# Editing an antibody against a tRNA-binding protein

Our target is a tRNA-binding protein from Flavobacteriales, possibly just one domain of it.

Target sequence: MLDNSLLNELDIRIGTIISVNKFPEARNPSYKLKINFGKYGILKSSAQITKLYKLENLINKQIIAVINIGSRKIANYNSECLILGAVDKESVFLLKPQEKALNGERVF

Starting antibody Fv, numbered sequentially along each chain: VH: QVQLQQPGSELVRPGASVKLSCKASGYPITHYNIHWVKQRPGQGLEWIGNIDRDNGKPNYNEKFKRKATLTVDTSSNTAYMELSSLTSEDSAVYFCTVFLARYWGQGTSVTVSS VL: DVVMTQTPLSLPVSLGDQASISCRSSQSLVFLNGLNFLHWYLQKPGQSPKLLIYKASDRASGVPDRFSGSGSGTDFTLKISRVEAEDLGVYFCSQVLSLPYTFGGGTKLEIK

A model of the two together, with the target as the first chain:
């Protein structure tokens, strides 16, 4: 059975993408993102979501991310949260709330 | 900045109880599970238990569930661990830790002496 | 419980040497599609553990780049490229994937 103690520890929040840039320095095709989590701040992320999503179509889209597992430096970018998605081979399908939620709302 | 403040030492008698504090600053203590860890020389580090941030219920390592009682006081942003029926085996340093064990308190050295 | 096996138990070095410490878990520590929930700490006498590396390879704030972590799944390594006097102490790995959290037995890095 899944040990849900780690799921209980994770801080999973709704955020809105407010900035998307190309990330040519990354080993894998990726975007550099800034995400508004409301009172939890604006966090940077690097995500391998270039196959299904055009850069201009990501602004103002809601996503689900983990914000409490620390930063990771990827090339020259400090990724501060992990955007969650379903993975099929090399495609990443972003998750979103079915109805628009407030930035910073917690996901259980 | 996340900080966990613990008193430095406690001297207690065998058979007594002691209540150790861990005061959190830089975040609301109800946002993340707070964990307690015991360290004795030669036995390494042992996880004692945590407090569930959502319902305040403790989860214990089986080894410690008749020794330790974990609580949280949200008004003071402080977690507590009470150790009961103290013996010399309870002499150790006790740490609190948070954020998947990324931040640690300074530890409280408990000495059980007659 | 996830068993953490750390080697060596003692690692005598000269200042300026490279040091390497191994940590092996009884279960894979991978979660969230590639994250390894393993941390490395340095503990000096009388002090709390100080986080050096989290998620196997990410350096904590203020940790010099002579410290590096690598590995995935069940096998992890901490390397110090040039040991300095301030690096002496006991190093621990820990897994924080599942409860109870479990810890390696420690490696004492000391001057020979």
């Amino acid at each position: 059975m899944l040990d849900n103690s780690l799921l209980n520890e994770l801080d999973i929040r709704i955020g809105t993408i407010i900035s998307v840039n190309k990330f040519p320095e990354a080993r894998n095709p990726s975007y550099k993102l800034k995400i508004n989590f409301g009172k939890y701040g604006i966090l940077k992320s690097s995500a391998q979501i270039t196959k299904l999503y055009k850069l201009e179509n990501l602004i103002n889209k809601q996503i689900i991310a983990v914000i409490n597992i620390g930063s990771r430096k990827i090339a020259n970018y400090n990724s501060e949260c992990l955007i969650l998605g379903a993975v099929d081979k090399e495609s990443v399908f972003l998750l979103k709330p079915q109805e628009k939620a407030l930035n910073g709302e917690r996901v259980f | 900045q996340v900080q966990l403040q613990q008193p430095g030492s406690e001297l207690v008698r065998p058979g007594a109880s002691v209540k150790l504090s861990c005061k959190a600053s830089g975040y609301p203590i109800t946002h993340y599970n707070i964990h307690w860890v015991k360290q004795r020389p030669g036995q390494g580090l042992e996880w004692i238990g945590n407090i569930d941030r959502d319902n305040g219920k403790p989860n214990y390592n089986e080894k410690f569930k008749r020794k330790a009682t974990l609580t949280v006081d949200t008004s003071s942003n402080t977690a507590y661990m009470e150790l009961s029926s103290l013996t010399s085996e309870d002499s150790a340093v006790y740490f609190c830790t948070v954020f998947l064990a990324r931040y640690w308190g300074q530890g409280t050295s408990v000495t059980v002496s007659s | 419980d996830v068993v953490m096996t750390q080697t060596p138990l003692s690692l005598p070095v000269s200042l300026g040497d490279q040091a390497s410490i191994s940590c092996r878990s009884s279960q894979s520590l991978v979660f969230l599609n590639g994250l390894n929930f393993l941390h490395w700490y340095l503990q000096k006498p009388g002090q709390s553990p100080k986080l050096l590396i989290y998620k196997a390879s990410d350096r904590a704030s203020g940790v010099p780049d002579r410290f590096s972590g690598s590995g995935s799944g069940t096998d992890f390594t901490l390397k110090i490229s040039r040991v300095e006097a301030e690096d002496l102490g006991v190093y621990f790995c820990s897994q924080v994937l599942s409860l109870p959290y479990t810890f390696g037995g420690g490696t004492k890095l000391e001057i020979k």

Every structure and binding outcome here is a prediction from computer-built interfaces, and none is measured.

## 1. Heavy His35 to Arg, light Leu32 to Trp

We begin with two edits. Heavy His35, in CDR-H1, hydrogen-bonds to target Glu9, while light Leu32, in CDR-L1, grazes target Leu10, Val66, Leu82 and Leu84. Predicted affinity worsens, so the starting design remains our baseline.

The variant has no reliable binding pose. Both replacements are larger and may crowd the interface, but we cannot tell which is responsible.

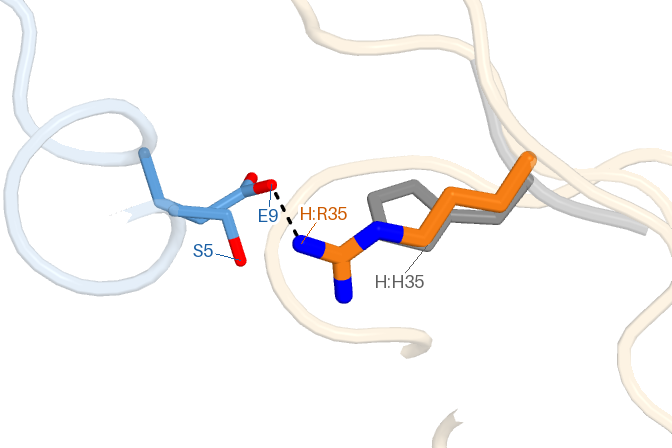
Heavy His35 to Arg near target Ser5 and Glu9, with the old side chain gray, the new one orange and target residues blue. The close-ups each come from a single predicted structure, whose polar contacts are dashed; a bond that most other predictions lack is treated as absent in the text.

## 2. Light Ser57 to Glu

Light Ser57, in CDR-L2, only brushes target Arg72. With Glu in its place, the antibody is expected to bind better, and this becomes the baseline.

Glu57 lies against Arg72 and forms a salt bridge with it. The longer reach probably helps, though this comparison cannot separate length from charge.

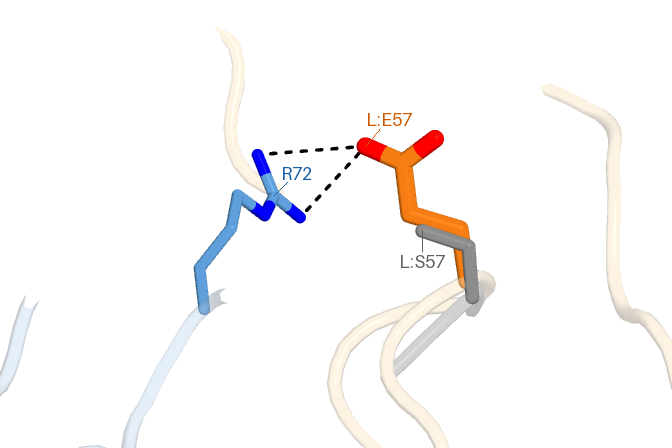
Light Ser57 to Glu beside target Arg72.

## 3. Heavy His35 to Phe

Now we edit heavy His35, the hydrogen-bond partner of target Glu9, on its own. Set against the baseline, the variant's predicted binding is far inferior, and we drop it.

No dependable pose emerges. Phe keeps a ring but lacks histidine's nitrogens, presumably leaving the Glu9 carboxylate short of a partner. Arg could donate hydrogen bonds, yet that design also fell back, so fit may matter alongside polarity.

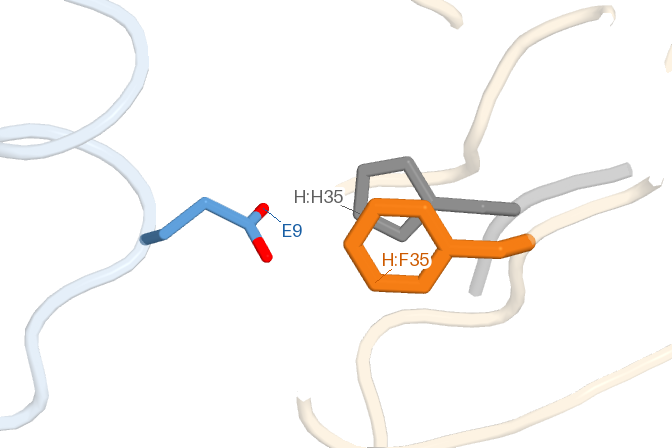
Heavy His35 to Phe, laid onto the earlier design's pose, near target Glu9.

## 4. Light Leu99 to Lys

Light Leu99, in CDR-L3, rests against target Ser5 and hydrogen-bonds to it through its own backbone. Modeling suggests that with Lys the antibody loses a great deal of affinity, so Leu stays.

The complex cannot be placed with confidence. Lys has the same backbone, so the likely trouble is a long, charged side chain where a compact, hydrophobic one sat.

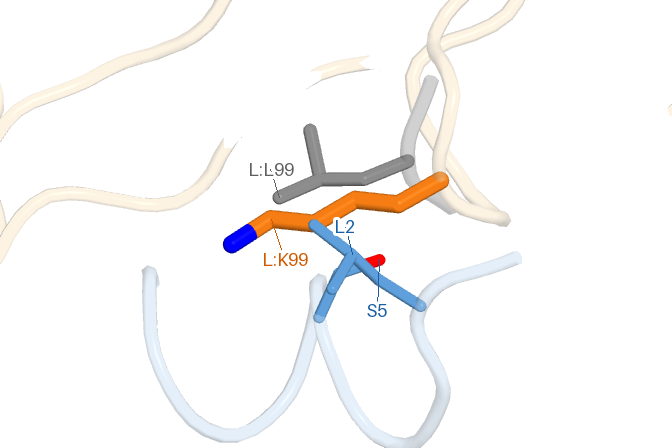
Light Leu99 to Lys, laid onto the earlier design's pose, near target Leu2 and Ser5.

## 5. Heavy Leu100 to Tyr

In CDR-H3, heavy Leu100 nestles against target Glu9 and Ile69. In this model, Tyr appears to leave the antibody much worse at binding, and the baseline stands.

The pose is too uncertain for us to read contacts. Perhaps a rigid ring with a hydroxyl cannot fit the space that leucine fills.

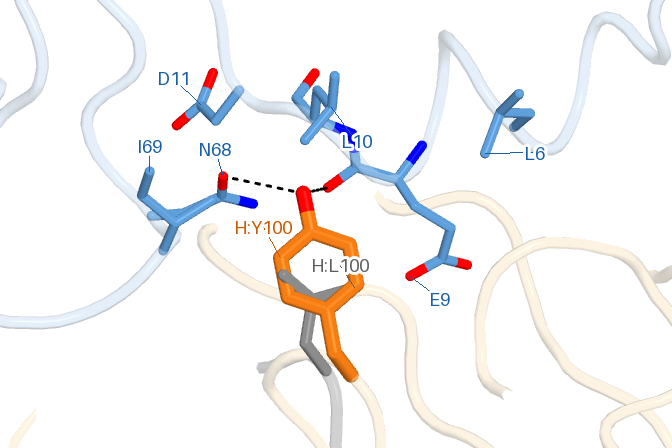
Heavy Leu100 to Tyr among target Leu6, Glu9, Leu10, Asp11, Asn68 and Ile69.

## 6. Heavy Asp54 to Glu, heavy Arg102 to Ser

Heavy Asp54, in CDR-H2, sits against target Arg106 in a salt bridge. Heavy Arg102, in CDR-H3, hydrogen-bonds to the backbone of target Asn68. Under these edits, the interface is predicted to become much weaker, and we keep neither.

There is no trustworthy pose. Glu preserves the charge but may misplace it, while Ser may be too short to reach Asn68. Either could account for the loss.

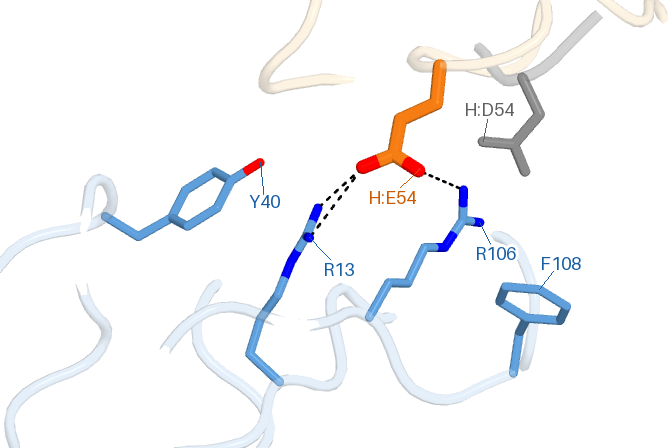
Heavy Asp54 to Glu near target Arg13, Tyr40, Arg106 and Phe108.

## 7. Light Leu32 to Met, light Leu35 to Trp

Both positions are in CDR-L1. In the baseline, light Leu32 leans on target Leu10 and Leu82, and light Leu35 skims target Ile69, Arg72 and Leu82. Computed affinity worsens sharply, so both leucines remain.

The model settles on no convincing arrangement. Hydrophobic side chains should suit this patch, which makes shape, perhaps the bulk of Trp, a suspect. Neither edit is isolated, though.

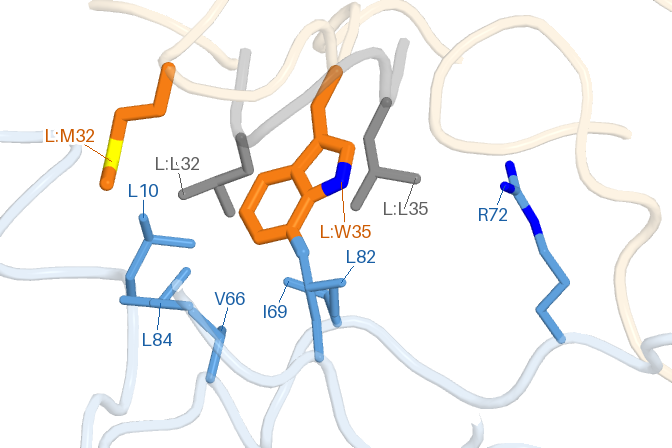
Light Leu32 to Met and light Leu35 to Trp near target Leu10, Val66, Ile69, Arg72, Leu82 and Leu84.

## 8. Heavy Phe99 to Asn

Heavy Phe99, in CDR-H3, makes no lasting contact with the target. With Asn here, the antibody is predicted to bind better, and we carry the edit forward.

Asn99 hydrogen-bonds to the backbone of target Asn68, and heavy Asp54 gains a hydrogen bond to target Asn8. Meanwhile, heavy Tyr32 stops pressing on target Asp11 and Asn68, and heavy Leu100 leaves target Ile69. A small amide seemingly suits this polar spot well enough to outweigh the lost packing.

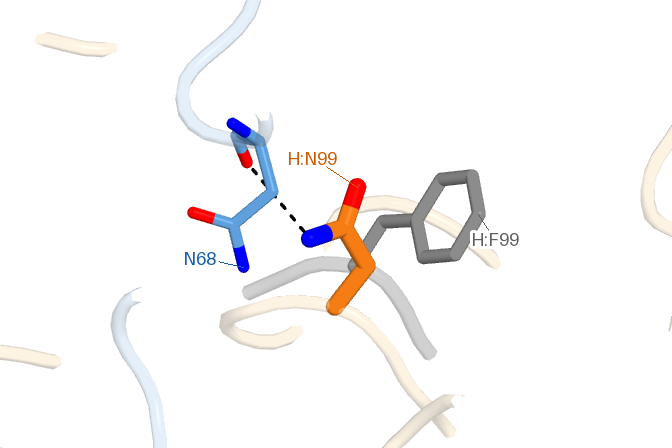
Heavy Phe99 to Asn beside target Asn68.

## 9. Heavy His31 to Gln, light Leu35 to Phe

Heavy His31, in CDR-H1, lies against target Tyr40, while light Leu35 has only glancing contact with target Ile69, Arg72 and Leu82. Compared with the baseline, predicted binding is about the same, so we adopt neither edit.

Phe35 settles firmly onto those same target residues, but Gln31 only grazes target Asp11 and Tyr40. A gain and a loss may cancel, or both may be minor.

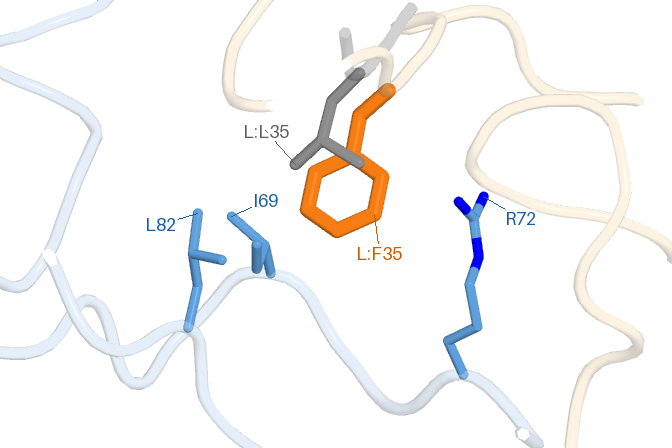
Light Leu35 to Phe near target Ile69, Arg72 and Leu82.

## 10. Light Lys55 to Arg

Light Lys55, in CDR-L2, hydrogen-bonds to the backbone of target Ile69. Modeling suggests that the antibody roughly retains its affinity with Arg, and we stay with Lys.

Arg55 keeps that bond, adds one to the backbone of target Ser71, and rests on Ile69. It also brings positive charge close to target Arg72, and that repulsion may offset the extra contacts.

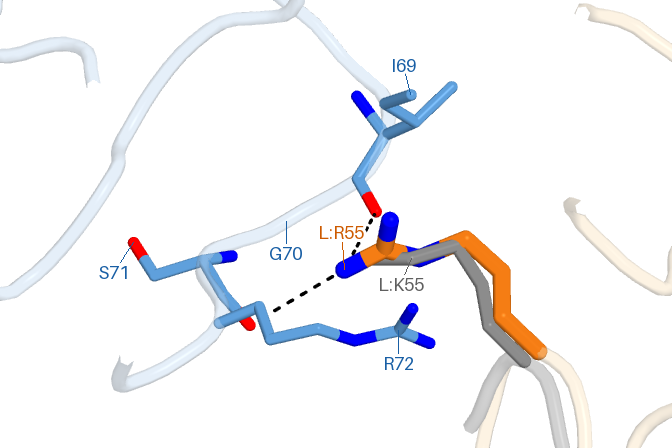
Light Lys55 to Arg near target Ile69, Gly70, Ser71 and Arg72.

## 11. Light Phe31 to Leu, light Glu57 to Leu

Light Phe31, in CDR-L1, covers target Leu6, and light Glu57 holds its salt bridge with target Arg72. In this model, the pair leaves the antibody no better or worse at binding. The baseline is unchanged.

Leu31 still covers Leu6, while Leu57 makes only faint contact with Arg72. So the salt bridge looks dispensable here, unless the other edit compensates.

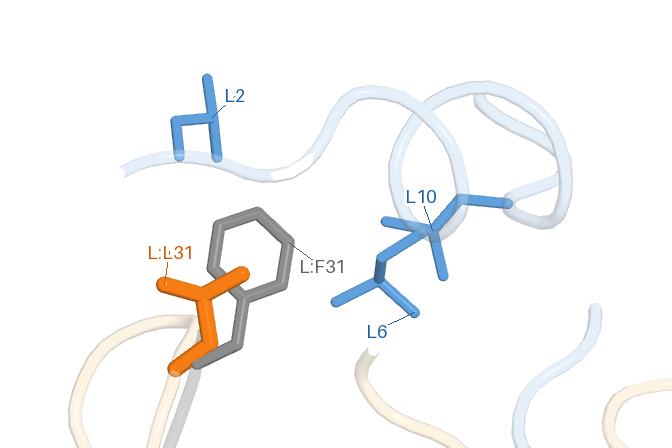
Light Phe31 to Leu near target Leu2, Leu6 and Leu10.

## 12. Light Tyr101 to Asp

Light Tyr101, in CDR-L3, just reaches target Glu9. With Asp, the interface is expected to become weaker, so we keep Tyr.

Asp101 finds no stable target contact. Elsewhere, heavy Asp54 loses its bond to target Asn8, and light Leu32 comes away from target Leu10. Removing the ring may loosen this region, and a negative charge near Glu9 could add to the cost.

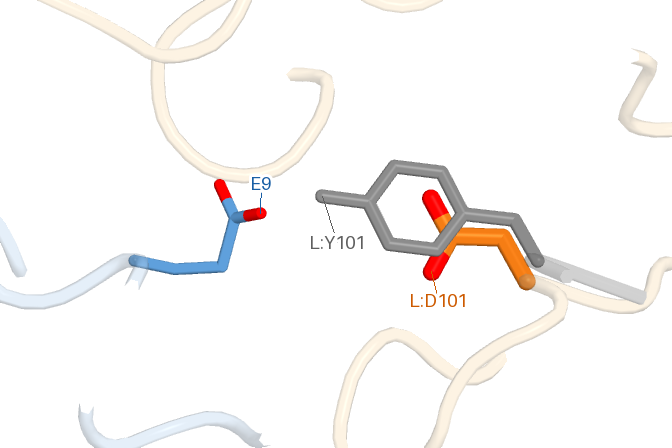
Light Tyr101 to Asp near target Glu9.

## 13. Light Tyr101 to Gly

This edit removes the side chain of light Tyr101, with its slight touch on target Glu9, altogether. Predicted affinity worsens, and the baseline holds.

Gly101 has no persistent target contact either. Since Gly is uncharged, repulsion cannot explain both results. The shared change is the missing ring, which may support the surrounding interface.

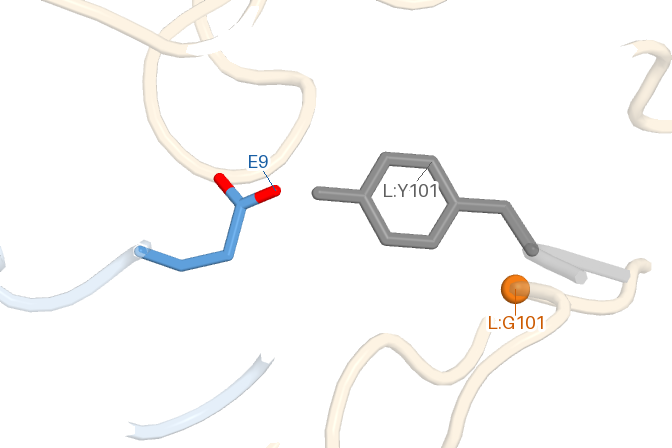
Light Tyr101 to Gly near target Glu9.

## 14. Light Phe31 to Leu

We return to light Phe31, over target Leu6, and edit it alone. With Leu in place, the antibody is expected to bind about the same, so Phe stays.

Leu31 maintains the contact, and light Phe37 joins it on Leu6, while light Leu32 loses target Leu10. Hydrophobic cover seems sufficient here, ring or no ring. It also looks unlikely that Leu31 was compensating for the lost salt bridge in design 11.

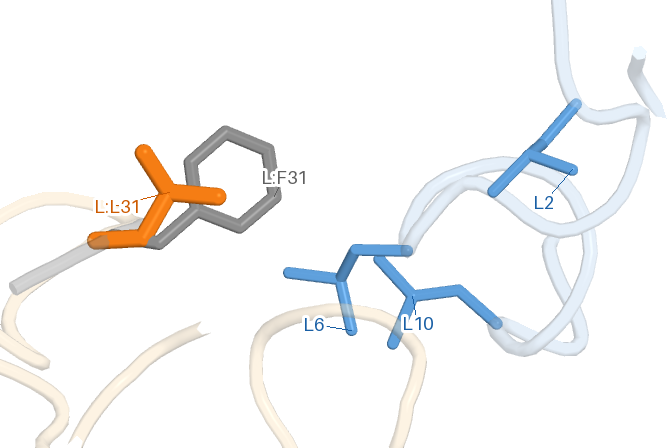
Light Phe31 to Leu beside target Leu2, Leu6 and Leu10.

## 15. Heavy His31 to Arg

Heavy His31, you will recall, rests on target Tyr40. Set against the baseline, the Arg variant's predicted binding is superior, and it becomes our new baseline.

Arg31 keeps the Tyr40 contact and forms a salt bridge with target Asp11, which neutral Gln could not do. That pairing apparently outweighs both the nearby positive charge of target Arg13 and the loss of heavy Asp54's bond to target Asn8.

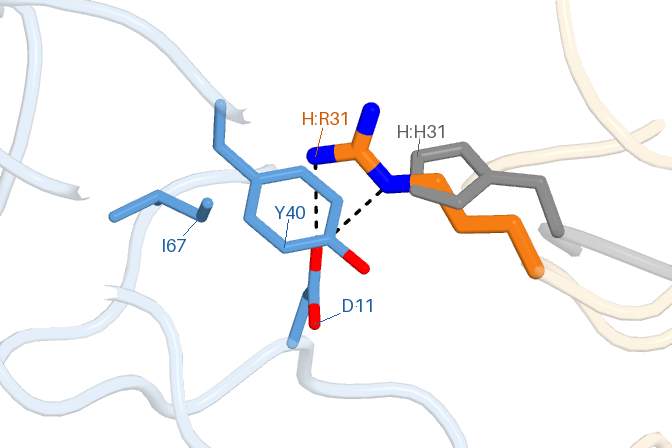
Heavy His31 to Arg near target Asp11, Tyr40 and Ile67.

## 16. Light Leu32 to Arg

Light Leu32 sits against target Leu10 and Leu82. Modeling suggests that affinity is essentially retained with Arg, and we leave the baseline as it is.

Arg32 still contacts Leu82, probably through its hydrocarbon stem. Light Phe31 takes over Leu10, and the backbone of light Gly34 hydrogen-bonds to target Arg72. The loop seems able to adjust, which cautions us against blaming position 32 for the losses in designs 1 and 7.

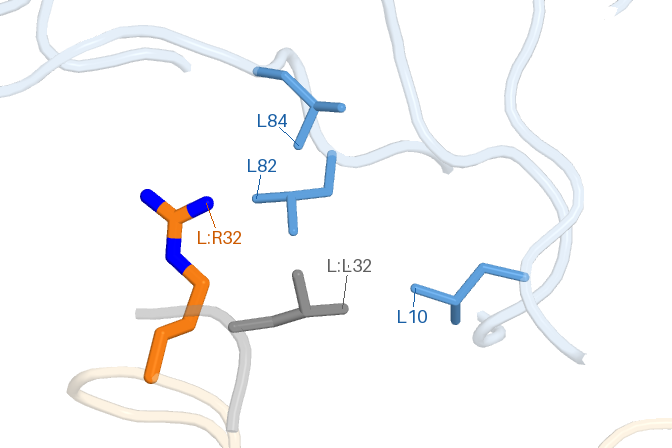
Light Leu32 to Arg near target Leu10, Leu82 and Leu84.

## 17. Heavy Asn50 to Ser

Heavy Asn50, in CDR-H2, lies at the very edge of contact with target Glu9. In this model, Ser leaves binding neither better nor worse, and we do not adopt it.

Ser50 has no consistent contact with the target. The original touch probably contributed little.

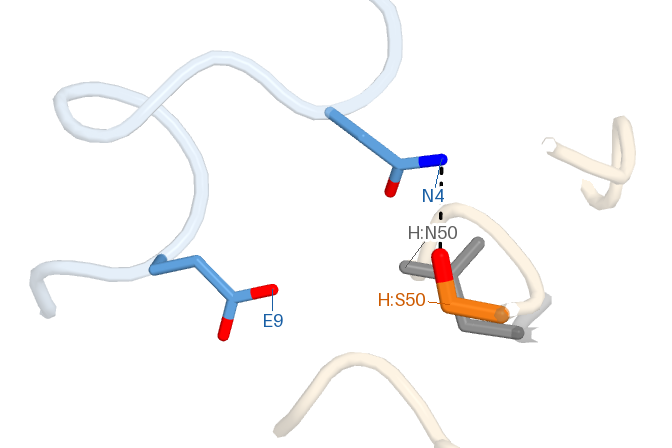
Heavy Asn50 to Ser near target Asn4 and Glu9.

## 18. Light Tyr54 to His, light Tyr101 to Trp

Light Tyr54, a framework residue, lies over target Gly70 and hydrogen-bonds to the backbone of target Ser71. Light Tyr101 brushes target Glu9. Under these edits, the interface is predicted to become stronger, and we keep both.

His54 stays on Gly70 without the Ser71 bond, and heavy Arg102 loses its bond to the backbone of target Asn68. Trp101 now presses against Glu9. A benefit from the larger ring would fit the losses with Asp and Gly, but we cannot credit either edit alone.

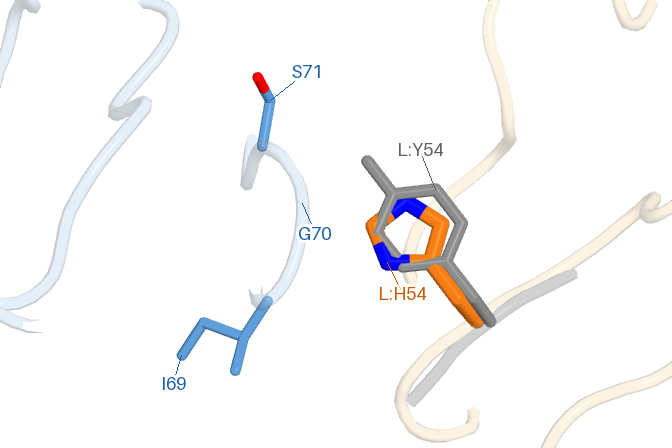
Light Tyr54 to His near target Ile69, Gly70 and Ser71.

## What this target wants

Our best design carries heavy His31 to Arg, heavy Phe99 to Asn, light Tyr54 to His, light Ser57 to Glu and light Tyr101 to Trp. It is predicted to bind far better than the start, with a confidently modeled interface.

Final sequence: VH: QVQLQQPGSELVRPGASVKLSCKASGYPITRYNIHWVKQRPGQGLEWIGNIDRDNGKPNYNEKFKRKATLTVDTSSNTAYMELSSLTSEDSAVYFCTVNLARYWGQGTSVTVSS VL: DVVMTQTPLSLPVSLGDQASISCRSSQSLVFLNGLNFLHWYLQKPGQSPKLLIHKAEDRASGVPDRFSGSGSGTDFTLKISRVEAEDLGVYFCSQVLSLPWTFGGGTKLEIK

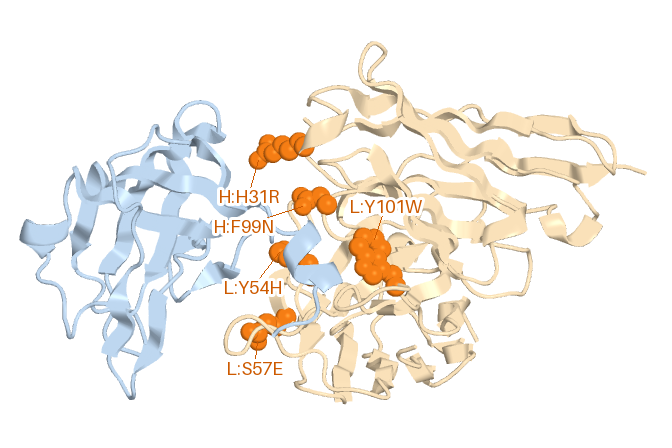
The whole final complex, with the target pale blue, the antibody pale orange and side chains that differ from the start as orange spheres.

Around target Asn8 and Glu9, the predictions favor well-fitted hydrogen-bond partners, as with heavy Asn33, His35 and Asp52, plus a large ring at light 101. They favor a small amide at heavy 99 for target Asn68, and Arg at heavy 31 for target Asp11 and Tyr40.

Acidic residues meet the target's arginines: heavy Asp54 at Arg106, and light Glu57 and Asp58 at Arg72, although Leu appears tolerable at light 57. Leucines at heavy 100 and light 97 and 99 cover target Ser5 and Leu6, helped by a hydrophobic residue at light 31. Light His54 and Lys55 hold the target loop at Ile69 and Gly70.

The predictions argue against Phe at heavy 35, Tyr at heavy 100, Lys at light 99, and Asp or Gly at light 101. The paired edits in designs 1, 6 and 7 are also disfavored, though their individual effects remain unresolved.